# A helical minibinder against an ABC-three component protein

An aromatic phenylalanine, set in a loop beside a glycine and a glutamate, marks the binding site on this target, an ABC-three component systems C-terminal domain-containing protein from Alphaproteobacteria. The binder is a three-helix miniprotein of 91 residues. All structures here are computed, as is every verdict on whether a change strengthens, weakens or preserves binding.

Target sequence: MTEFSQVPRLLDRLDKEISHGDTCVEGFIDDLQMFQDRRSSGSLVGLEAKLTDAERQDQLESALMKKEHFAKLLAKMQHYPSAQKIFALFLARINDVFENHIVPHVSLLDRQEVDQIIEERIIQPTLSDMGSGFEHFTITHAHIRGMIYWLADRCYVRWS

Starting binder: HHLSEAELRKEARKYLERQLRHNKENLKLVIKYKKEAEEKGTKDVFSERAAELIKAIIEEINKIIKALNEPDAFDKAFEKYLAKVEAKAKQ

Here is the predicted structure of the unmutated complex.
Amino acid sequence: MTEFSQVPRLLDRLDKEISHGDTCVEGFIDDLQMFQDRRSSGSLVGLEAKLTDAERQDQLESALMKKEHFAKLLAKMQHYPSAQKIFALFLARINDVFENHIVPHVSLLDRQEVDQIIEERIIQPTLSDMGSGFEHFTITHAHIRGMIYWLADRCYVRWS
Amino acid sequence: HHLSEAELRKEARKYLERQLRHNKENLKLVIKYKKEAEEKGTKDVFSERAAELIKAIIEEINKIIKALNEPDAFDKAFEKYLAKVEAKAKQ
């Protein structure tokens, strides 16, 4: 049983929080707050620099659009407590996969191998946790890639 | 090492200023998204709700920061604010 098995319960609670309009968080929980603060590690700052260094500049325009797509969902939903928890769980998964399975091995992995890790360990599990979502809160493939790009822009992940 | 009362208030102020910065950034985004929807002839209800909530949060944080000149009032207001944040985080 993983911490992500709570996502269906959190989605049910979020639906009720939205319907009632009475449950909002005045501040950010620690697990989400850590990602909203920009990290100052490394010499590569920002999403464009990281994509260029990884020879992924062909992805830049799409990455900016998908980052914005996630940022929009985050900005309007993050004051609901259950949404905060869901975002924190998925951002932590992405950070963990990059820290443990990608970044330590970047000199040994080609682009296809990195993309396979992303698909198997980030995209597919996150889509599975979300299921169909509901009318007001759905996390799509584009949102999940947007989360990766959003974290890269904040220096929590890199492809190289 | 134990933090003095003054040191604890300094840390509380830093926390509040971080929350204020993030809320001001979010307010700008939700106002932008509300405006973008209006330009398309649609209504972004969630961005509107978020804007109203965020404005109220910013006002509350600013009131607490202004109370720094009155340490007892600041401590009381900050404890009440933090209790609300912690209670909702544990739901």

Each round modifies the incumbent, the best design so far, and is compared with it. Substituted residues always belong to the binder, and the partners they contact to the target.

## The first helix and its neighbours

Round 1 puts asparagine in place of His22, which packs against target Phe28 and Gln36 and hydrogen-bonds to Gln33 and Asp37, and glutamine in place of Ala50, which rests on target Lys76. Predicted affinity decreases, and no reliable pose emerges. Losing the ring or crowding Lys76 could each be responsible.

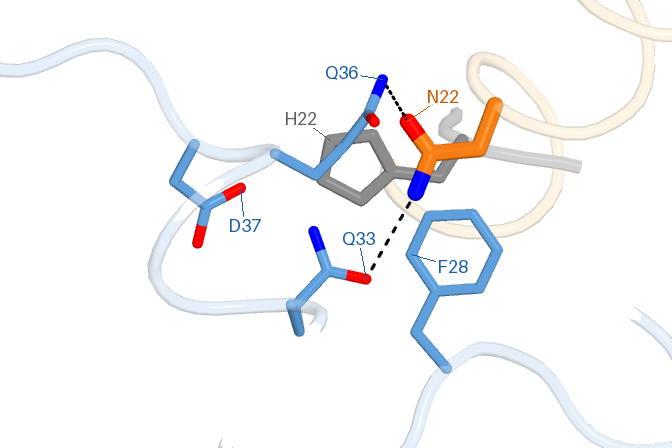
Asparagine in place of His22 near target Phe28, Gln33, Gln36 and Asp37, with the old side chain gray, the new one orange and target residues blue. Each close-up shows one of several predicted models, with close polar atoms joined by dashes; the text counts only contacts that most of the models share.

Round 2 tries glutamine in place of Glu36, which lies near the like-charged target Glu68, and leucine in place of Gln91, whose backbone hydrogen-bonds to target Arg13 and Lys85. The predicted effect is negative. Both new residues only graze the target, so any relief of repulsion may be outweighed by the lost terminal bonds.

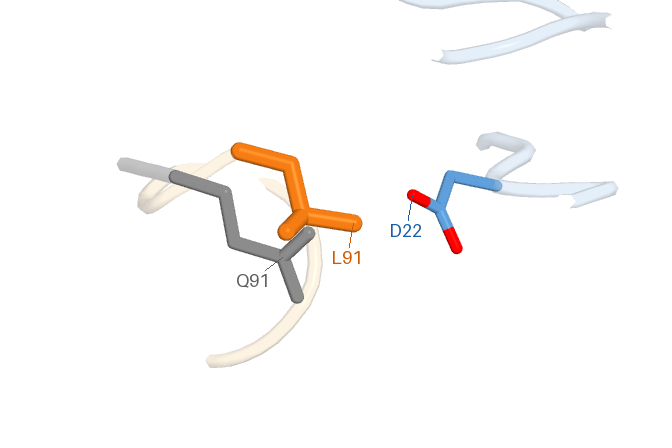
Leucine in place of Gln91 near target Asp22, with the old binder overlaid on the new pose.

Round 3 brings tyrosine in place of Arg18 and tryptophan in place of Arg21. Both arginines form salt bridges with target Asp37, and Arg18 also lies against Gln33. The variant is far less likely to bind, by the model, and cannot be placed with confidence. Neutral rings probably cannot replace the charge pairing, although the two substitutions are not separated.

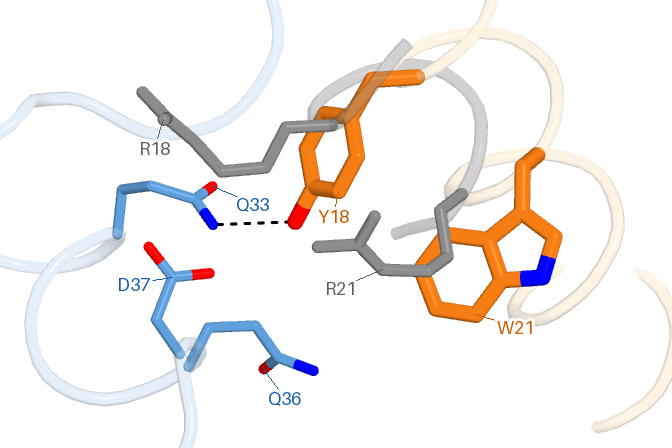
Tyrosine in place of Arg18 and tryptophan in place of Arg21, with target Gln33, Gln36 and Asp37.

Round 4 combines threonine in place of Val30, which touches target Ala75, with leucine in place of Ile54, which touches target His79. The pair is predicted to be harmful, and the pose becomes uncertain. Added polarity or altered branching may spoil a close fit.

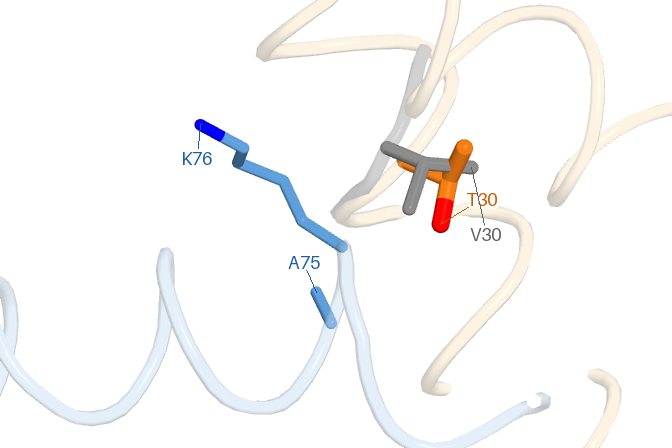
Threonine in place of Val30, beside target Ala75 and Lys76.

## The second and third helices

Round 5 tests methionine in place of Lys84, which lies against target Glu26. Predicted affinity decreases. Methionine keeps that contact, but binder Arg21 loses its salt bridge to target Asp37. A positive charge plausibly suits this acidic loop better.

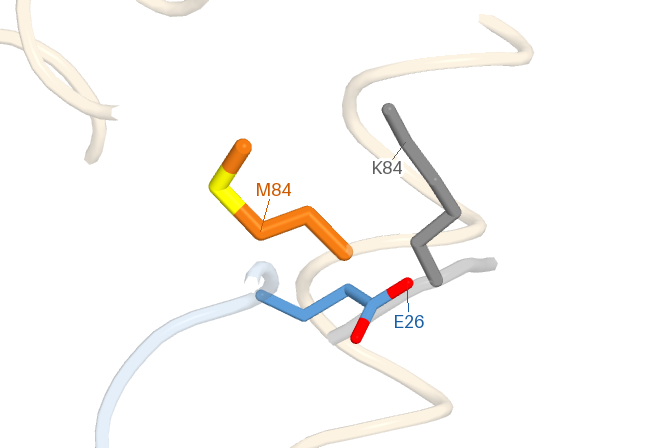
Methionine in place of Lys84 beside target Glu26, with the old binder overlaid on the new pose.

Round 6 puts asparagine in place of Phe46, which nestles among target Ile18, Lys76, Met77 and His136. The predicted effect is strongly negative, with no dependable pose. A small amide presumably cannot fill this largely nonpolar patch as the ring does.

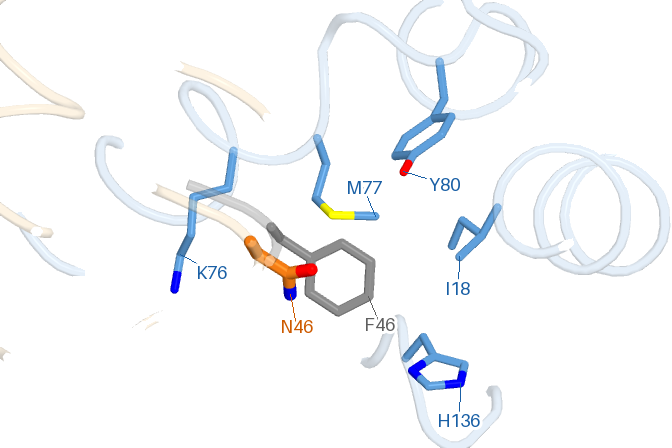
Asparagine in place of Phe46, among target Ile18, Lys76, Met77, Tyr80 and His136.

Round 7 isolates leucine in place of Gln91, the terminal residue bonded to target Arg13 and Lys85. By the model, this design is less likely to bind. Leucine merely brushes Lys85, and the backbone bonds disappear, perhaps because a hydrophobic terminus sits differently on this charged surface. This substitution could account for round 2.

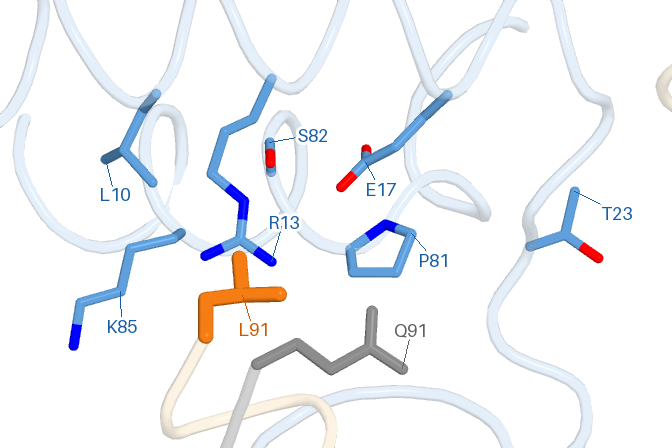
Leucine in place of Gln91, near target Arg13, Glu17 and Lys85.

Round 8 introduces glutamate in place of Leu53, which contacts target Cys24. The substitution is predicted to be harmful. Glutamate hydrogen-bonds to target Thr23 and meets His79, but nonpolar contacts elsewhere lapse. The cost of partly burying a charge may exceed the value of the new bond.

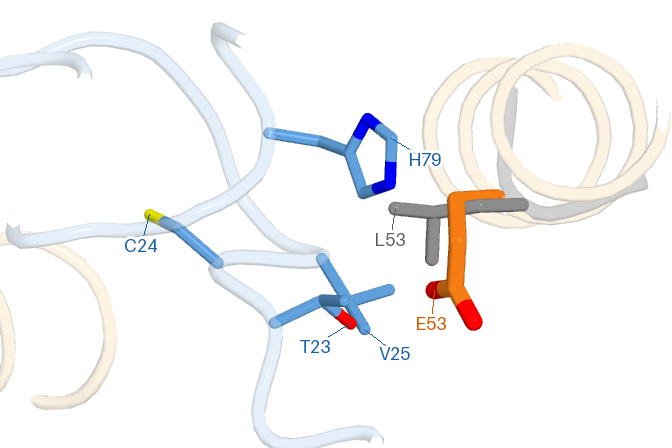
Glutamate in place of Leu53, with target Thr23, Cys24, Val25 and His79.

## The centre of the site and its rim

Round 9 puts tryptophan in place of the binder's Asn26, which hydrogen-bonds to target Gln78. Predicted affinity increases, and this design becomes the incumbent. The indole packs among target Phe28, Gln36, Leu74, Ala75, Gln78 and Trp150, and hydrogen-bonds to Gln36. It appears to fill a hydrophobic hollow that asparagine leaves mostly empty. Trp26 is carried forward.

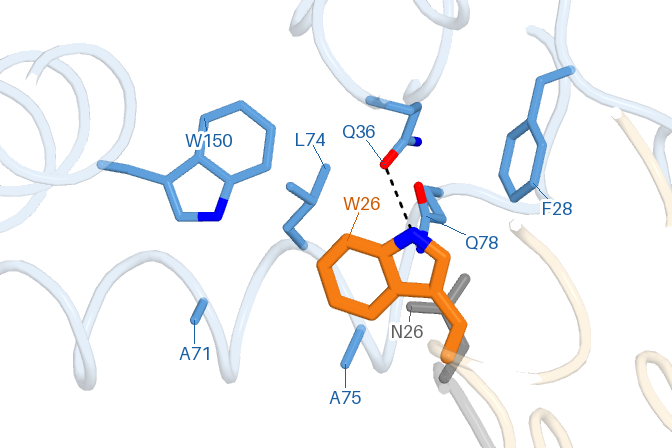
Tryptophan in place of Asn26, among target Phe28, Gln36, Leu74, Ala75, Gln78 and Trp150.

Round 10 pairs aspartate in place of Ala37, which has no stable partner, with glutamine in place of Glu60, which grazes target Glu26. The predicted effect is negative. The new aspartate forms a salt bridge with target Lys72, but Gln60 makes no lasting contact and binder Trp26 loses target Trp150. The bridge apparently does not compensate.

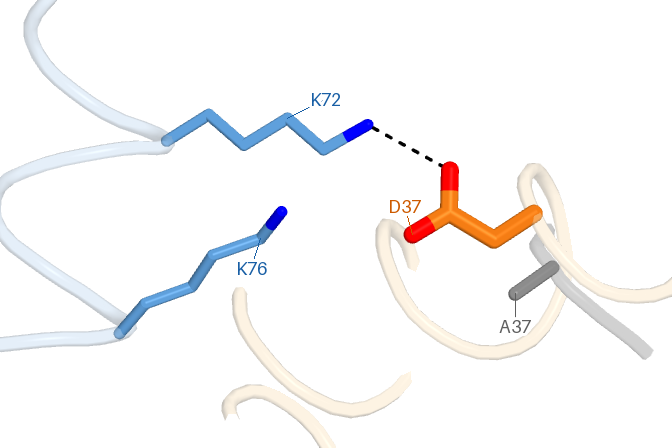
Aspartate in place of Ala37, with target Lys72 and Lys76.

Round 11 uses lysine in place of Asn23, which touches target Phe28 and hydrogen-bonds to His79, again with glutamine in place of Glu60. Predicted affinity decreases. Lysine only skims target Gly27, Phe28 and Gln78, and binder Gln19 loses its bonds to the Phe28 backbone and Gln33. The loss cannot be assigned to either substitution alone.

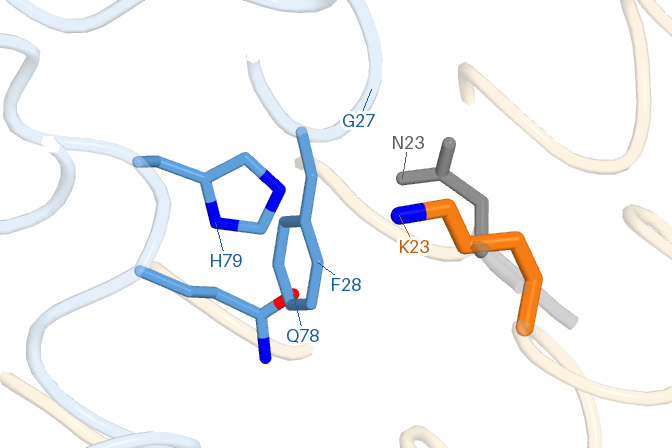
Lysine in place of Asn23, near target Gly27, Phe28, Gln78 and His79.

## Along the acidic loop

Round 12 joins glutamine in place of Glu60 to alanine in place of Val85, which rests on target Glu26 and Gly27. The model finds this variant less likely to bind. Alanine seems too short to reach the loop, though Gln60, barely meeting target Val25, may also contribute.

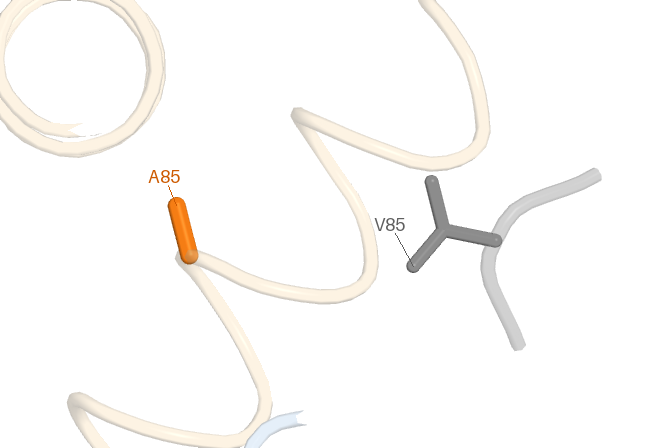
Alanine in place of Val85, with the old binder overlaid on the new pose and no target residue close enough to draw.

Round 13 tries lysine in place of that same Val85 and tyrosine in place of Ala89, which lightly touches target Ile29 and Lys85. Together they are predicted to be harmful. The new lysine lies on target Glu26 and bonds to the Phe28 backbone, while tyrosine meets Ile29. Binder Trp26 loses target Trp150, however, and binder Lys88 its bond to Cys24, suggesting that the added bulk disturbs existing contacts.

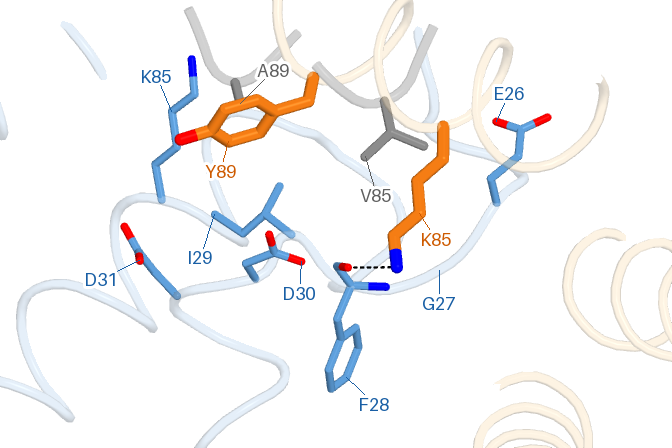
Lysine in place of Val85 and tyrosine in place of Ala89, near target Glu26, Phe28, Ile29 and Lys85.

Round 14 has threonine in place of Ile57 and isoleucine in place of Tyr81. Both original residues pack against target Glu26, and Tyr81 also bonds to its backbone. Predicted affinity decreases. The pose shifts, with threonine just grazing target Val25 and isoleucine lacking a steady partner. The smaller side chains probably hold the loop less well.

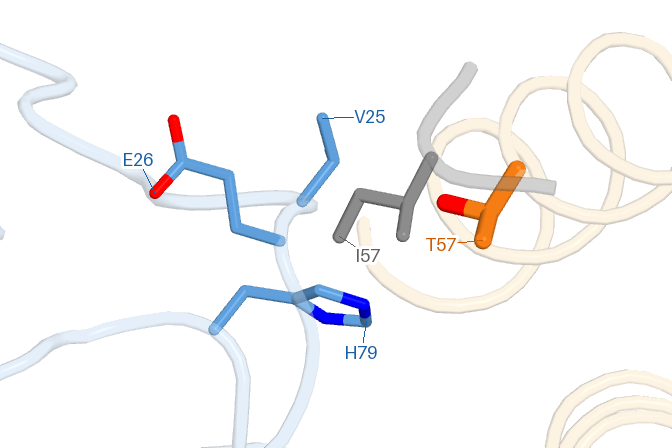
Threonine in place of Ile57, near target Val25, Glu26 and His79.

Round 15 examines glutamine in place of Glu60 alone, at the fringe of target Glu26. The predicted effect is strongly negative. Glutamine scarcely touches the target, yet binder Gln19, His22 and Asn23 each lose an interaction. The local contacts do not explain so large a penalty, but the result means that the substitutions accompanying Gln60 in rounds 10 to 12 need not be harmful themselves.

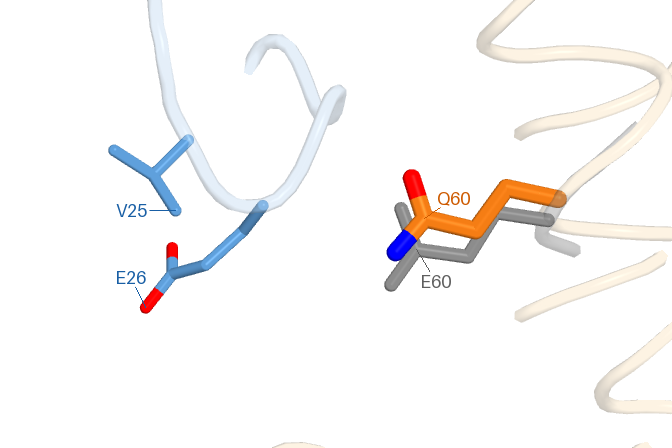
Glutamine in place of Glu60, beside target Val25 and Glu26.

Round 16 puts tyrosine in place of His22, which contacts target Phe28, Gln33, Gln36 and Asp37, and lysine in place of Asn23, which contacts target Phe28 and His79. Predicted affinity increases greatly, giving a new incumbent. In a shifted pose, tyrosine packs on target Gln36 and Asp37 and hydrogen-bonds to the side chain and backbone of Asp37. Lysine bonds to the backbone of target Val25 and Glu26, while binder Trp26 gains target Val25, His79 and a bond to the Ala75 backbone. The longer side chains seem to permit a better seating, though neither can be credited alone.

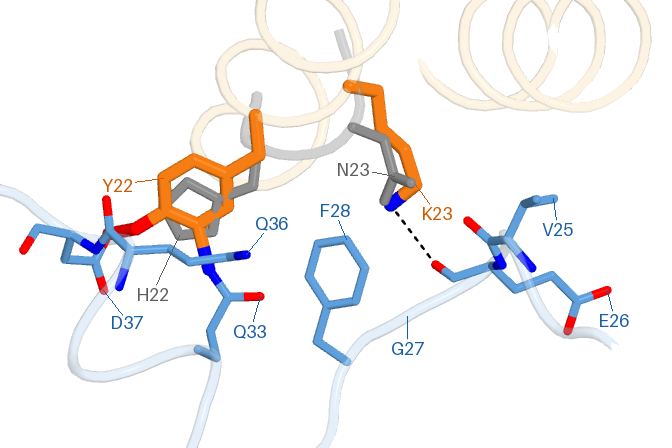
Tyrosine in place of His22 and lysine in place of Asn23, with target Val25, Glu26, Phe28, Gln33, Gln36 and Asp37.

## What the site asks of a binder

The best design, from round 16, carries Tyr22, Lys23 and Trp26. Its interface is modelled with confidence, and its predicted affinity is far above that of the start.

Final binder: HHLSEAELRKEARKYLERQLRYKKEWLKLVIKYKKEAEEKGTKDVFSERAAELIKAIIEEINKIIKALNEPDAFDKAFEKYLAKVEAKAKQ

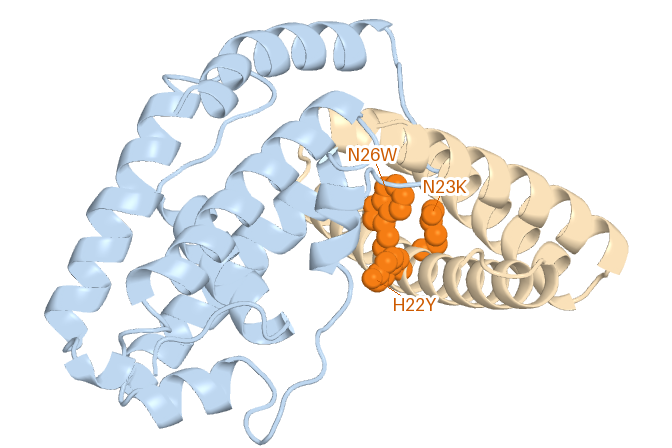
The final complex, with the target pale blue, the binder pale orange and side chains that differ from the start as orange spheres.

The predictions favor a large aromatic at binder position 26, between target Phe28, Ala75 and Gln78. Beside it they favor a pairing of a hydrogen-bonding ring at 22, reaching target Asp37, and a lysine at 23, reaching the loop backbone. On the second helix, Phe46 and Leu53 are best kept hydrophobic.

Complementary charges surround this core in the final model: binder Arg18 meets target Asp37, Lys32 meets Glu68, Glu36 meets Lys72, and Lys84 and Lys88 meet Asp30.

The predictions argue against replacing both first-helix arginines with aromatics, trimming the side chains that hold the acidic loop, removing the charge of Lys84 or ending the chain in leucine. They also favor keeping Glu60 over glutamine, even though it faces a like charge and its contacts give little sign of its importance.